# A nanobody against an ABM domain-containing protein

The target is an ABM domain-containing protein from Actinomycetes, and the binder is a nanobody.

Target sequence: MILIVLKAQIRPEKRTEWLAGIDRYTQQVRSEPGNISFDYYQNAGDENEFVLVEVFADSAAGDAHVATQHAQEFFPFMATVVAEKPRINYQNLDGDAWSEMAEVTPVD

Starting nanobody: QVQLQESGGGLVQPGGSLRLSCAASGSVSSLNVVGWYRQPPGKQREWVATIYKIGTTLYADSVKGRFAISRDNAKNTVYLQMNDLKPEDTAVYYCNAKKGYHESWGQGTQVTVSS

This is the structural model for those sequences.
């Protein structure tokens, strides 16, 4: 199972364009057979920092993802909206990425 | 693994031209992105130009209008055409490529612009 965490600093004047682009891209990625999840988050302490959390079934699914038309179109778009080169953490993990957090159970 | 080999560097006078080549060991059409970077004497490596799989190109401001990046899929080679060369273009030039999530760097080729 492939876990990807990407951090991007977005140019303030490009944030609206970025949000429209990443929202469309999210829908396209989620339609890929090998995508388990794809979500983006805005940092509560820095409105121009975004984090993407991506999960793919295996390394072949991850390779297929970057080869898609929509990914190949998104990369040059992303270059026009980021303030700096994004940072990416790619991990190939055994088993499921997520477990329940036993320390926290919602109260009634 | 993609292996990359740069060539075409050398000594050139200001205003001159050079074409750098980056030969790939695999299919260059399968690469997400190919970029040229350079390291001037005593400085950190800096981005020069990028070509994406879909053919879009991007350039650093310092080289726009003078440099052109291109790709020849049949020869598995990416080129950097450098025109109107200036002394500040003196550097070791590196090509870089990414296939899937695997990044590869070439060994570099020296470009010296001097009278």
């Amino acid at each position: 199972m492939i876990l990807i965490v990407l951090k991007a600093q977005i140019r303030p004047e490009k944030r609206t364009e970025w949000l429209a682009g990443i929202d469309r891209y999210t829908q396209q990625v989620r339609s890929e057979p090998g995508n388990i999840s794809f979500d983006y988050y805005q940092n509560a302490g820095d409105e121009n920092e975004f984090v993407l959390v991506e999960v793919f079934a295996d390394s072949a699914a991850g390779d297929a993802h970057v080869a898609t038309q929509h990914a190949q179109e998104f990369f040059p778009f992303m270059a026009t909206v980021v303030a700096e080169k994004p940072r990416i953490n790619y991990q190939n993990l055994d088993g499921d990425a997520w477990s329940e957090m036993a320390e926290v159970t919602p109260v009634d | 693994q993609v292996q990359l080999q740069e060539s075409g560097g050398g000594l050139v006078q200001p205003g001159g031209s050079l074409r750098l080549s980056c030969a790939a060991s695999g299919s260059v059409s399968s690469l997400n992105v190919v970029g040229w970077y350079r390291q001037p004497p005593g400085k950190q490596r800096e981005w020069v130009a990028t070509i994406y799989k879909i053919g879009t190109t991007l350039y650093a401001d310092s080289v726009k209008g003078r440099f052109a990046i291109s790709r020849d899929n049949a020869k598995n080679t990416v080129y950097l055409q450098m025109n109107d060369l200036k002394p500040e273009d003196t550097a070791v030039y590196y090509c870089n490529a990414k296939k899937g999530y695997h990044e590869s760097w070439g060994q570099g080729t020296q470009v010296t612009v001097s009278s």

All structures and binding outcomes here come from computation, not experiment. Numbering is sequential along each chain, rather than by an antibody scheme.

Initially, the binder's CDR2 lies along the target's helical face: Tyr52 against Phe75 and Pro76, Lys53 against Gln72, Ile54 against Gln72 and Glu73, and Thr56 against Pro76. Asn32 in CDR1 rests on target Val66, and Tyr101 in CDR3 meets target Ile4, Gly62, Val66, Ile88 and Tyr90. Framework Tyr37 hydrogen-bonds to target Lys85.

Each variant is built from and compared with the incumbent, the best design so far. All substitutions are in the binder.

## The loops and the helical face

Q: How do N32T, Y52V and K53Y affect recognition of the target?

A: Predicted recognition suffers badly. No reliable pose remains to show what replaces the contacts with target Val66, Phe75, Pro76 and Gln72. Valine may be too short to stand in for Tyr52, but no substitution is isolated.

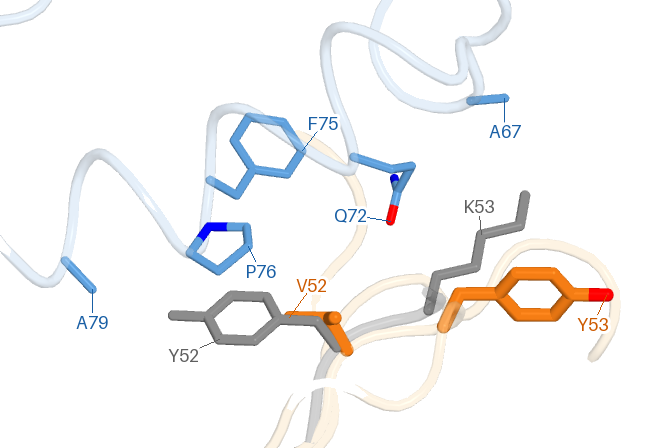
Y52V and K53Y overlaid on the earlier pose near target Gln72, Phe75 and Pro76, with old side chains gray, new ones orange and target residues blue. Each close-up shows one of several predicted models, with close polar atoms joined by dashes; the text counts only contacts that most of the models share.

Q: Would I regret ordering Y52S, I54L and Y101L?

A: Probably; predicted binding is far worse, with no dependable placement. Smaller side chains replace the tyrosines facing target Phe75 and Ile4, plausibly removing much nonpolar contact.

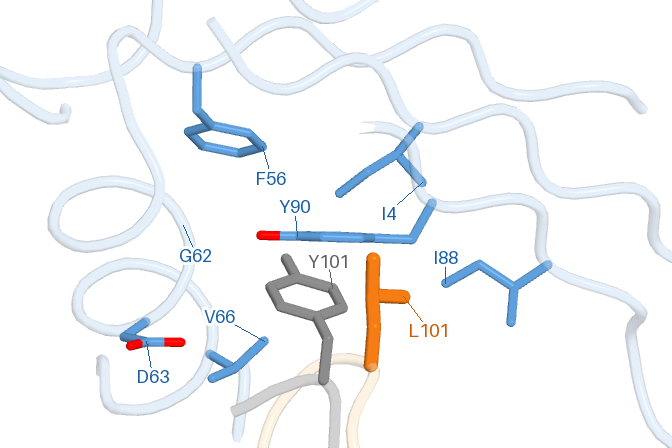
Y101L overlaid on the earlier pose near target Ile4, Val66 and Tyr90.

Q: Does G100P improve complementarity?

A: No, modelled binding worsens sharply and the pose becomes uncertain. Gly100 only grazes target Asp63 and Val66, so CDR3 may need a backbone shape or close approach that proline prevents.

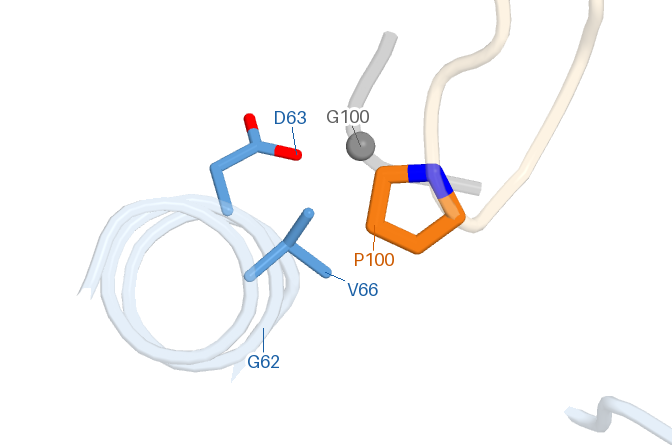
G100P beside target Gly62, Asp63 and Val66.

Q: Could you explain the effect of N32E, Y52E and K98R?

A: Predicted recognition falls steeply, leaving no convincing pose. Lys98 merely brushes target Ile88, while the glutamates replace residues touching Val66, Phe75 and Pro76. Burying charge against these nonpolar groups could be costly.

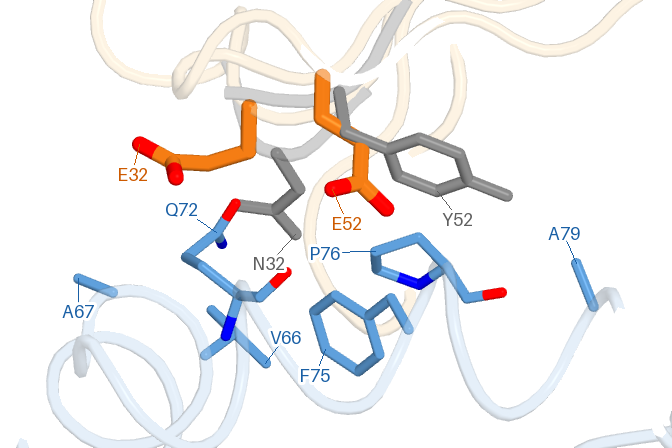
Y52E and N32E overlaid on the earlier pose near target Val66, Phe75 and Pro76.

## Along CDR2 and across to CDR3

Q: Are I54L and T56D a purchase I'd regret?

A: Not really; expected binding is about the same. Leu54 keeps isoleucine's contacts with target Gln72 and Glu73, and Asp56 still touches Pro76. These positions seem to allow some latitude, but the incumbent stays.

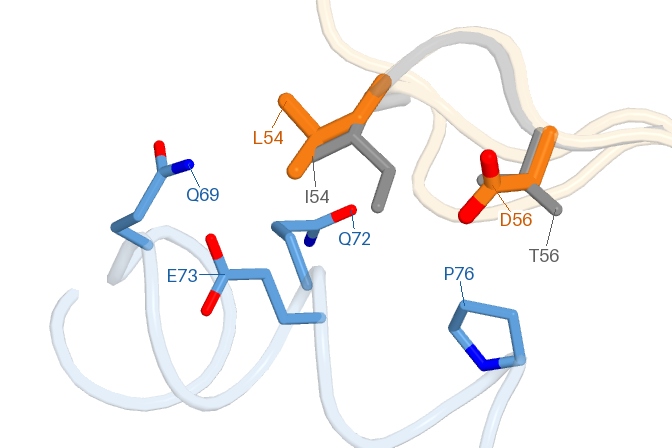
I54L and T56D beside target Gln72, Glu73 and Pro76.

Q: Does Y52L make a better fit?

A: No, predicted binding is much worse, without a trustworthy pose. Leucine is nonpolar but lacks tyrosine's flat ring and hydroxyl, suggesting that hydrophobicity alone is insufficient beside target Phe75 and Pro76.

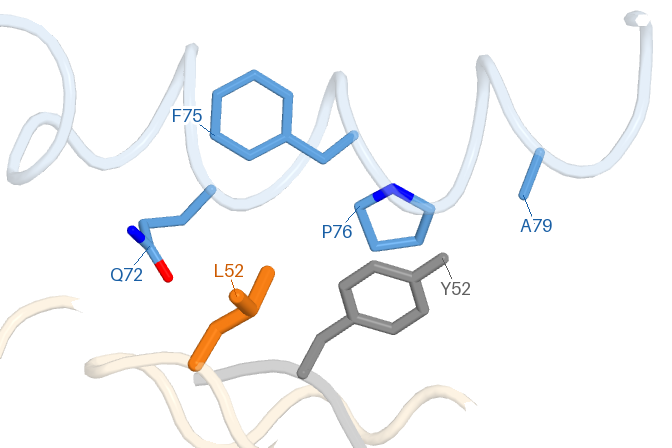
Y52L beside target Phe75 and Pro76.

Q: What do K53G, L58K and G100F do to recognition?

A: It suffers greatly in the model, and the placement is unresolved. The variant removes a side chain touching target Gln72, adds charge near Ala79 and puts a ring near Asp63 and Val66. Any of these could be responsible.

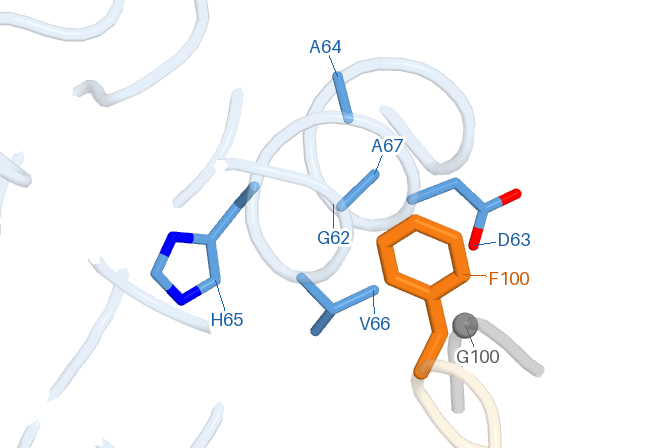
G100F overlaid on the earlier pose near target Asp63 and Val66.

Q: Would I be sorry to order L58G with H102R?

A: No, predicted binding improves, and this variant becomes the incumbent. Gly58 gives up leucine's faint contact with target Ala79. Arg102 forms a salt bridge with target Asp63, where histidine had no consistent partner. Arginine's reach and positive charge offer a likely explanation, though the substitutions arrive together.

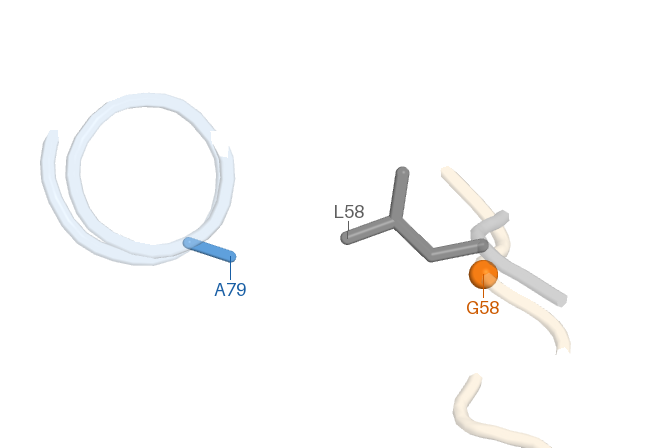
L58G beside target Ala79.

## CDR3 and the strand residues

Q: Do Y52R, Y101L and R102G improve complementarity?

A: No, computed binding drops sharply, with no reliable pose. Glycine cannot make the salt bridge to target Asp63, and the tyrosines facing Phe75 and Ile4 are also gone, so the cause is ambiguous.

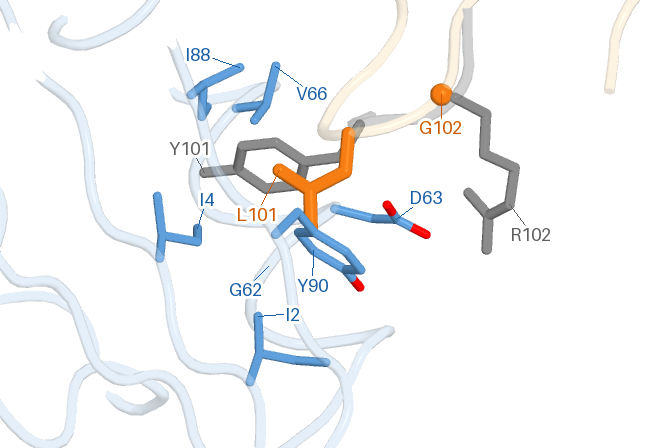
Y101L and R102G overlaid on the earlier pose near target Ile4, Asp63 and Tyr90.

Q: How does Y101R alone affect recognition?

A: Predicted recognition suffers severely, and no clear pose emerges. Tyr101 sits among target Ile4, Val66, Ile88 and Tyr90, a largely nonpolar pocket that probably cannot compensate for burying arginine's charge.

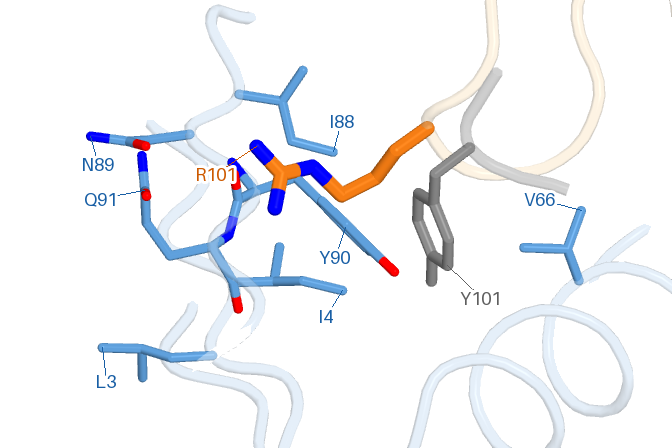
Y101R overlaid on the earlier pose near target Ile4, Val66, Ile88 and Tyr90.

Q: Would ordering N32D, K98M and Y101M be a mistake?

A: No, expected binding improves, and all three join the incumbent. Met101 keeps tyrosine's contacts with target Ile4, Gly62, Val66 and Tyr90, and trades Ile88 for Phe56; its flexible, nonpolar chain may suit the pocket. Asp32 stays on target Val66, and both it and binder Lys53 gain backbone hydrogen bonds with target Gln72. Position 98 has no lasting contact before or after. The credit cannot be divided.

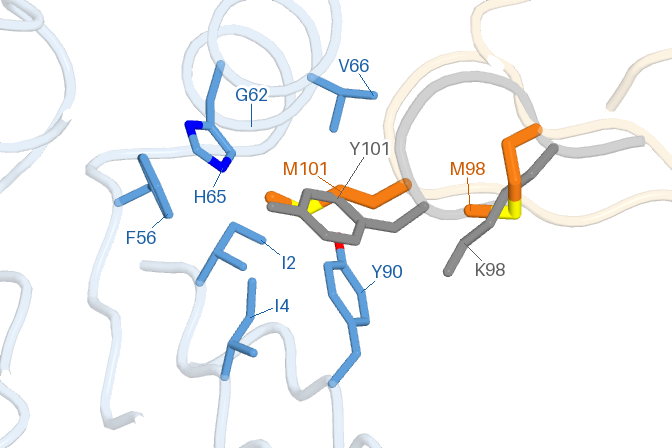
Y101M and K98M with target Ile4, Phe56, Val66 and Tyr90.

## Around Phe75 and Val66

Q: Does Y52F improve the fit?

A: No, predicted binding is far worse and the pose is in doubt. Only a hydroxyl is removed, and Tyr52's packing against target Phe75 and Pro76 does not explain why it matters so much.

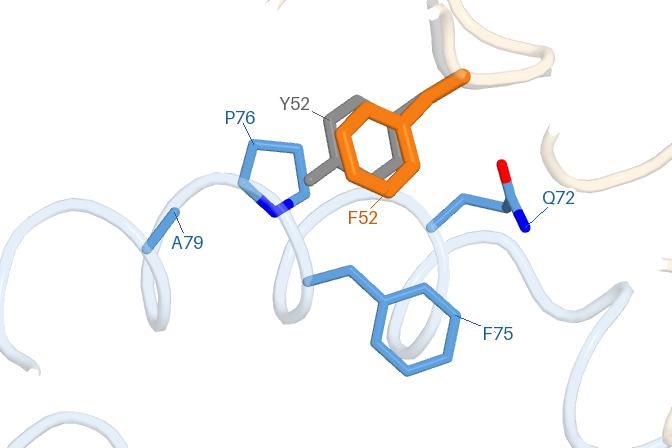
Y52F beside target Phe75 and Pro76.

Q: Can you help me understand V33A, I54Y and M101G?

A: Modelled recognition deteriorates greatly, with no credible pose. Glycine would leave the pocket by target Ile4 and Phe56 unfilled. Trimming Val33, which grazes target Phe75, or adding bulk beside Gln72 and Glu73 could also contribute.

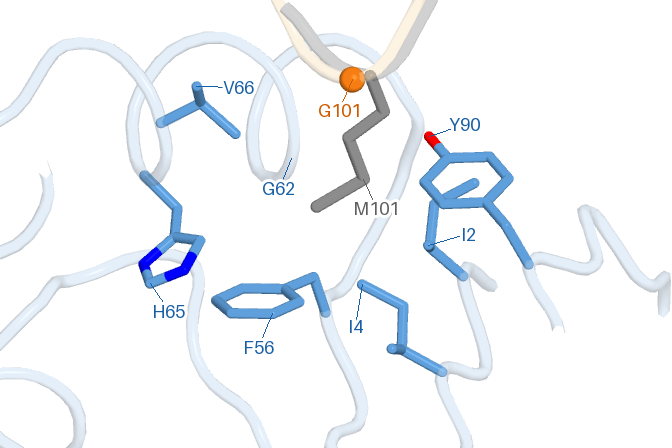
M101G beside target Ile4, Phe56, Val66 and Tyr90.

Q: Would I regret K99R with G100S?

A: Probably; predicted binding is much worse, and the placement is unreliable. Both original residues only skim target Asp63, with Gly100 also near Val66. As with proline, losing glycine may disturb the loop, though K99R could share the blame.

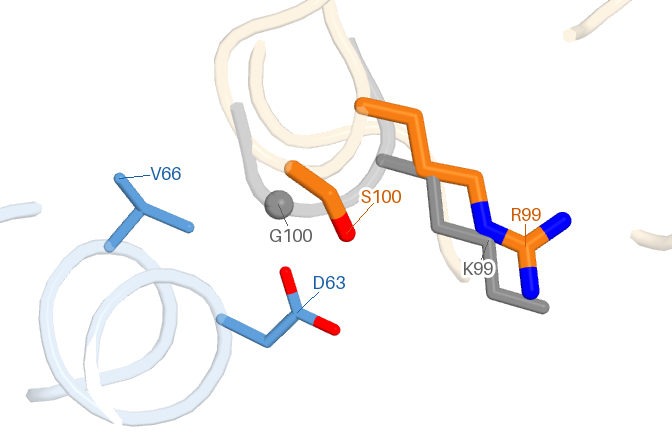
G100S and K99R beside target Asp63 and Val66.

Q: Do D32R and I54L improve complementarity?

A: No, expected binding worsens greatly, without a dependable pose. Leu54 was tolerated earlier alongside T56D, so suspicion falls on Arg32. Its length and reversed charge may disrupt Asp32's arrangement against target Val66 and Gln72.

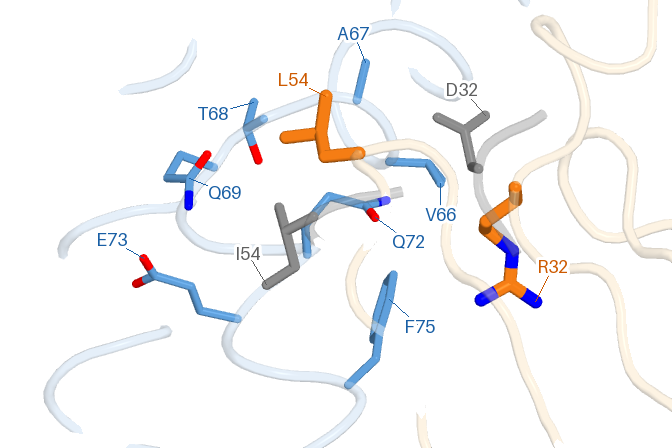
I54L and D32R beside target Val66, Gln72 and Glu73.

## CDR2 and Pro76

Q: What does Y52N mean for recognition?

A: Predicted recognition suffers heavily, and the pose is uncertain. Asparagine offers polarity but probably cannot cover target Phe75 and Pro76 as tyrosine does.

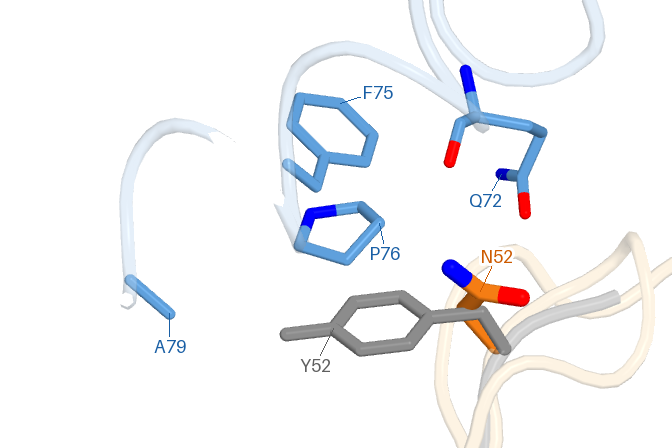
Y52N overlaid on the earlier pose near target Phe75 and Pro76.

Q: Is G58L something I'd regret ordering?

A: No, it improves predicted binding and gives a new incumbent. Glycine makes no steady contact, whereas the restored leucine presses against target Pro76, a natural nonpolar partner. This suggests that the earlier gain came from H102R rather than L58G.

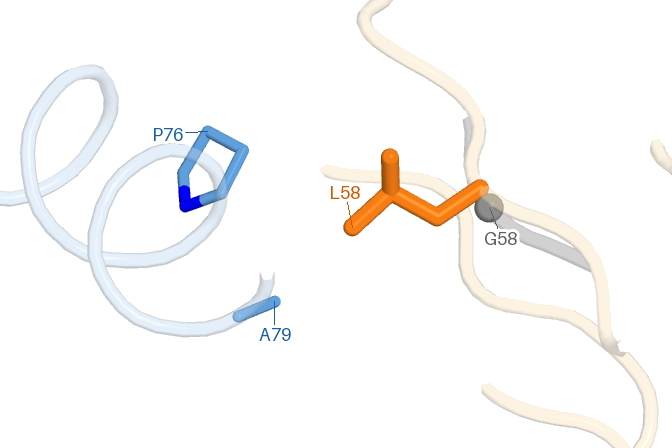
G58L beside target Pro76 and Ala79.

Q: Do Y52D, T56E and G100H make a better fit?

A: No, computed binding is far worse, with no convincing placement. Acids replace residues touching target Phe75 and Pro76, while histidine may crowd Asp63 and Val66. Their separate effects are unknown.

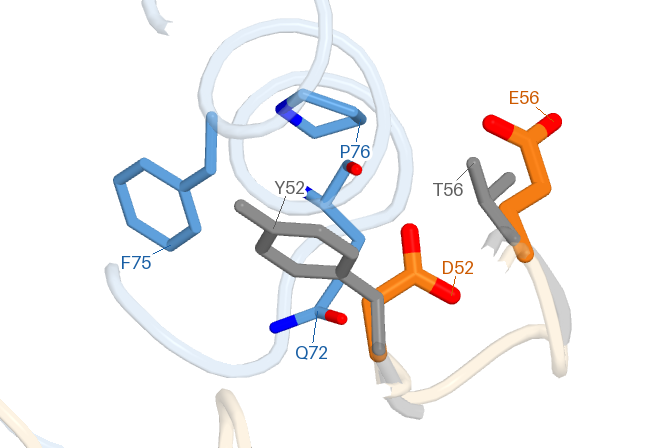
Y52D and T56E overlaid on the earlier pose near target Phe75 and Pro76.

## What the target wants

The best design overall carries N32D, K98M, Y101M and H102R, with Leu58 restored. Its predicted binding is far better than the starting design's, and its interface is confidently modelled.

Final nanobody: QVQLQESGGGLVQPGGSLRLSCAASGSVSSLDVVGWYRQPPGKQREWVATIYKIGTTLYADSVKGRFAISRDNAKNTVYLQMNDLKPEDTAVYYCNAMKGMRESWGQGTQVTVSS

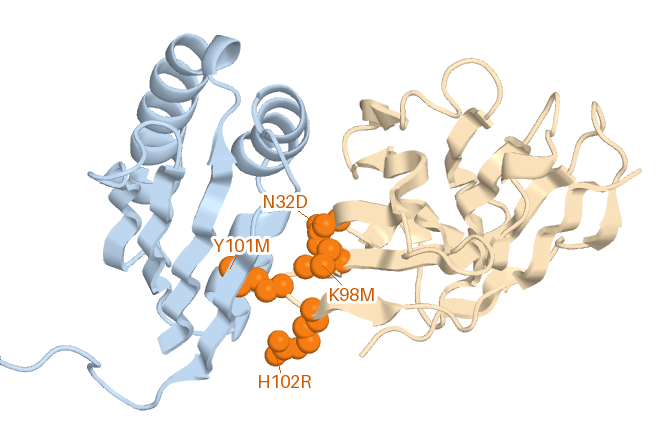
The final complex, with the target pale blue, the binder pale orange and side chains differing from the start as orange spheres.

On the helical face, the predictions favor binder Tyr52 against target Phe75 and Pro76, with Leu58 adding nonpolar contact at Pro76. Binder Asp32 and Lys53 make backbone hydrogen bonds with target Gln72, and Tyr37 retains its bond to Lys85. Positions 54 and 56 tolerate leucine and aspartate together.

In CDR3, they favor glycine at 100 and a sizeable, uncharged side chain at 101, such as methionine, in the pocket of target Ile4, Phe56, Val66 and Tyr90. Arg102 appears helpful, although its salt bridge to target Asp63 is not among the final model's main contacts.

The predictions argue against replacing Tyr52, even with phenylalanine, against proline at 100 and against arginine at 101. Less certainly, they also discourage other replacements for Gly100, glycine at 101, and long charged side chains at 32.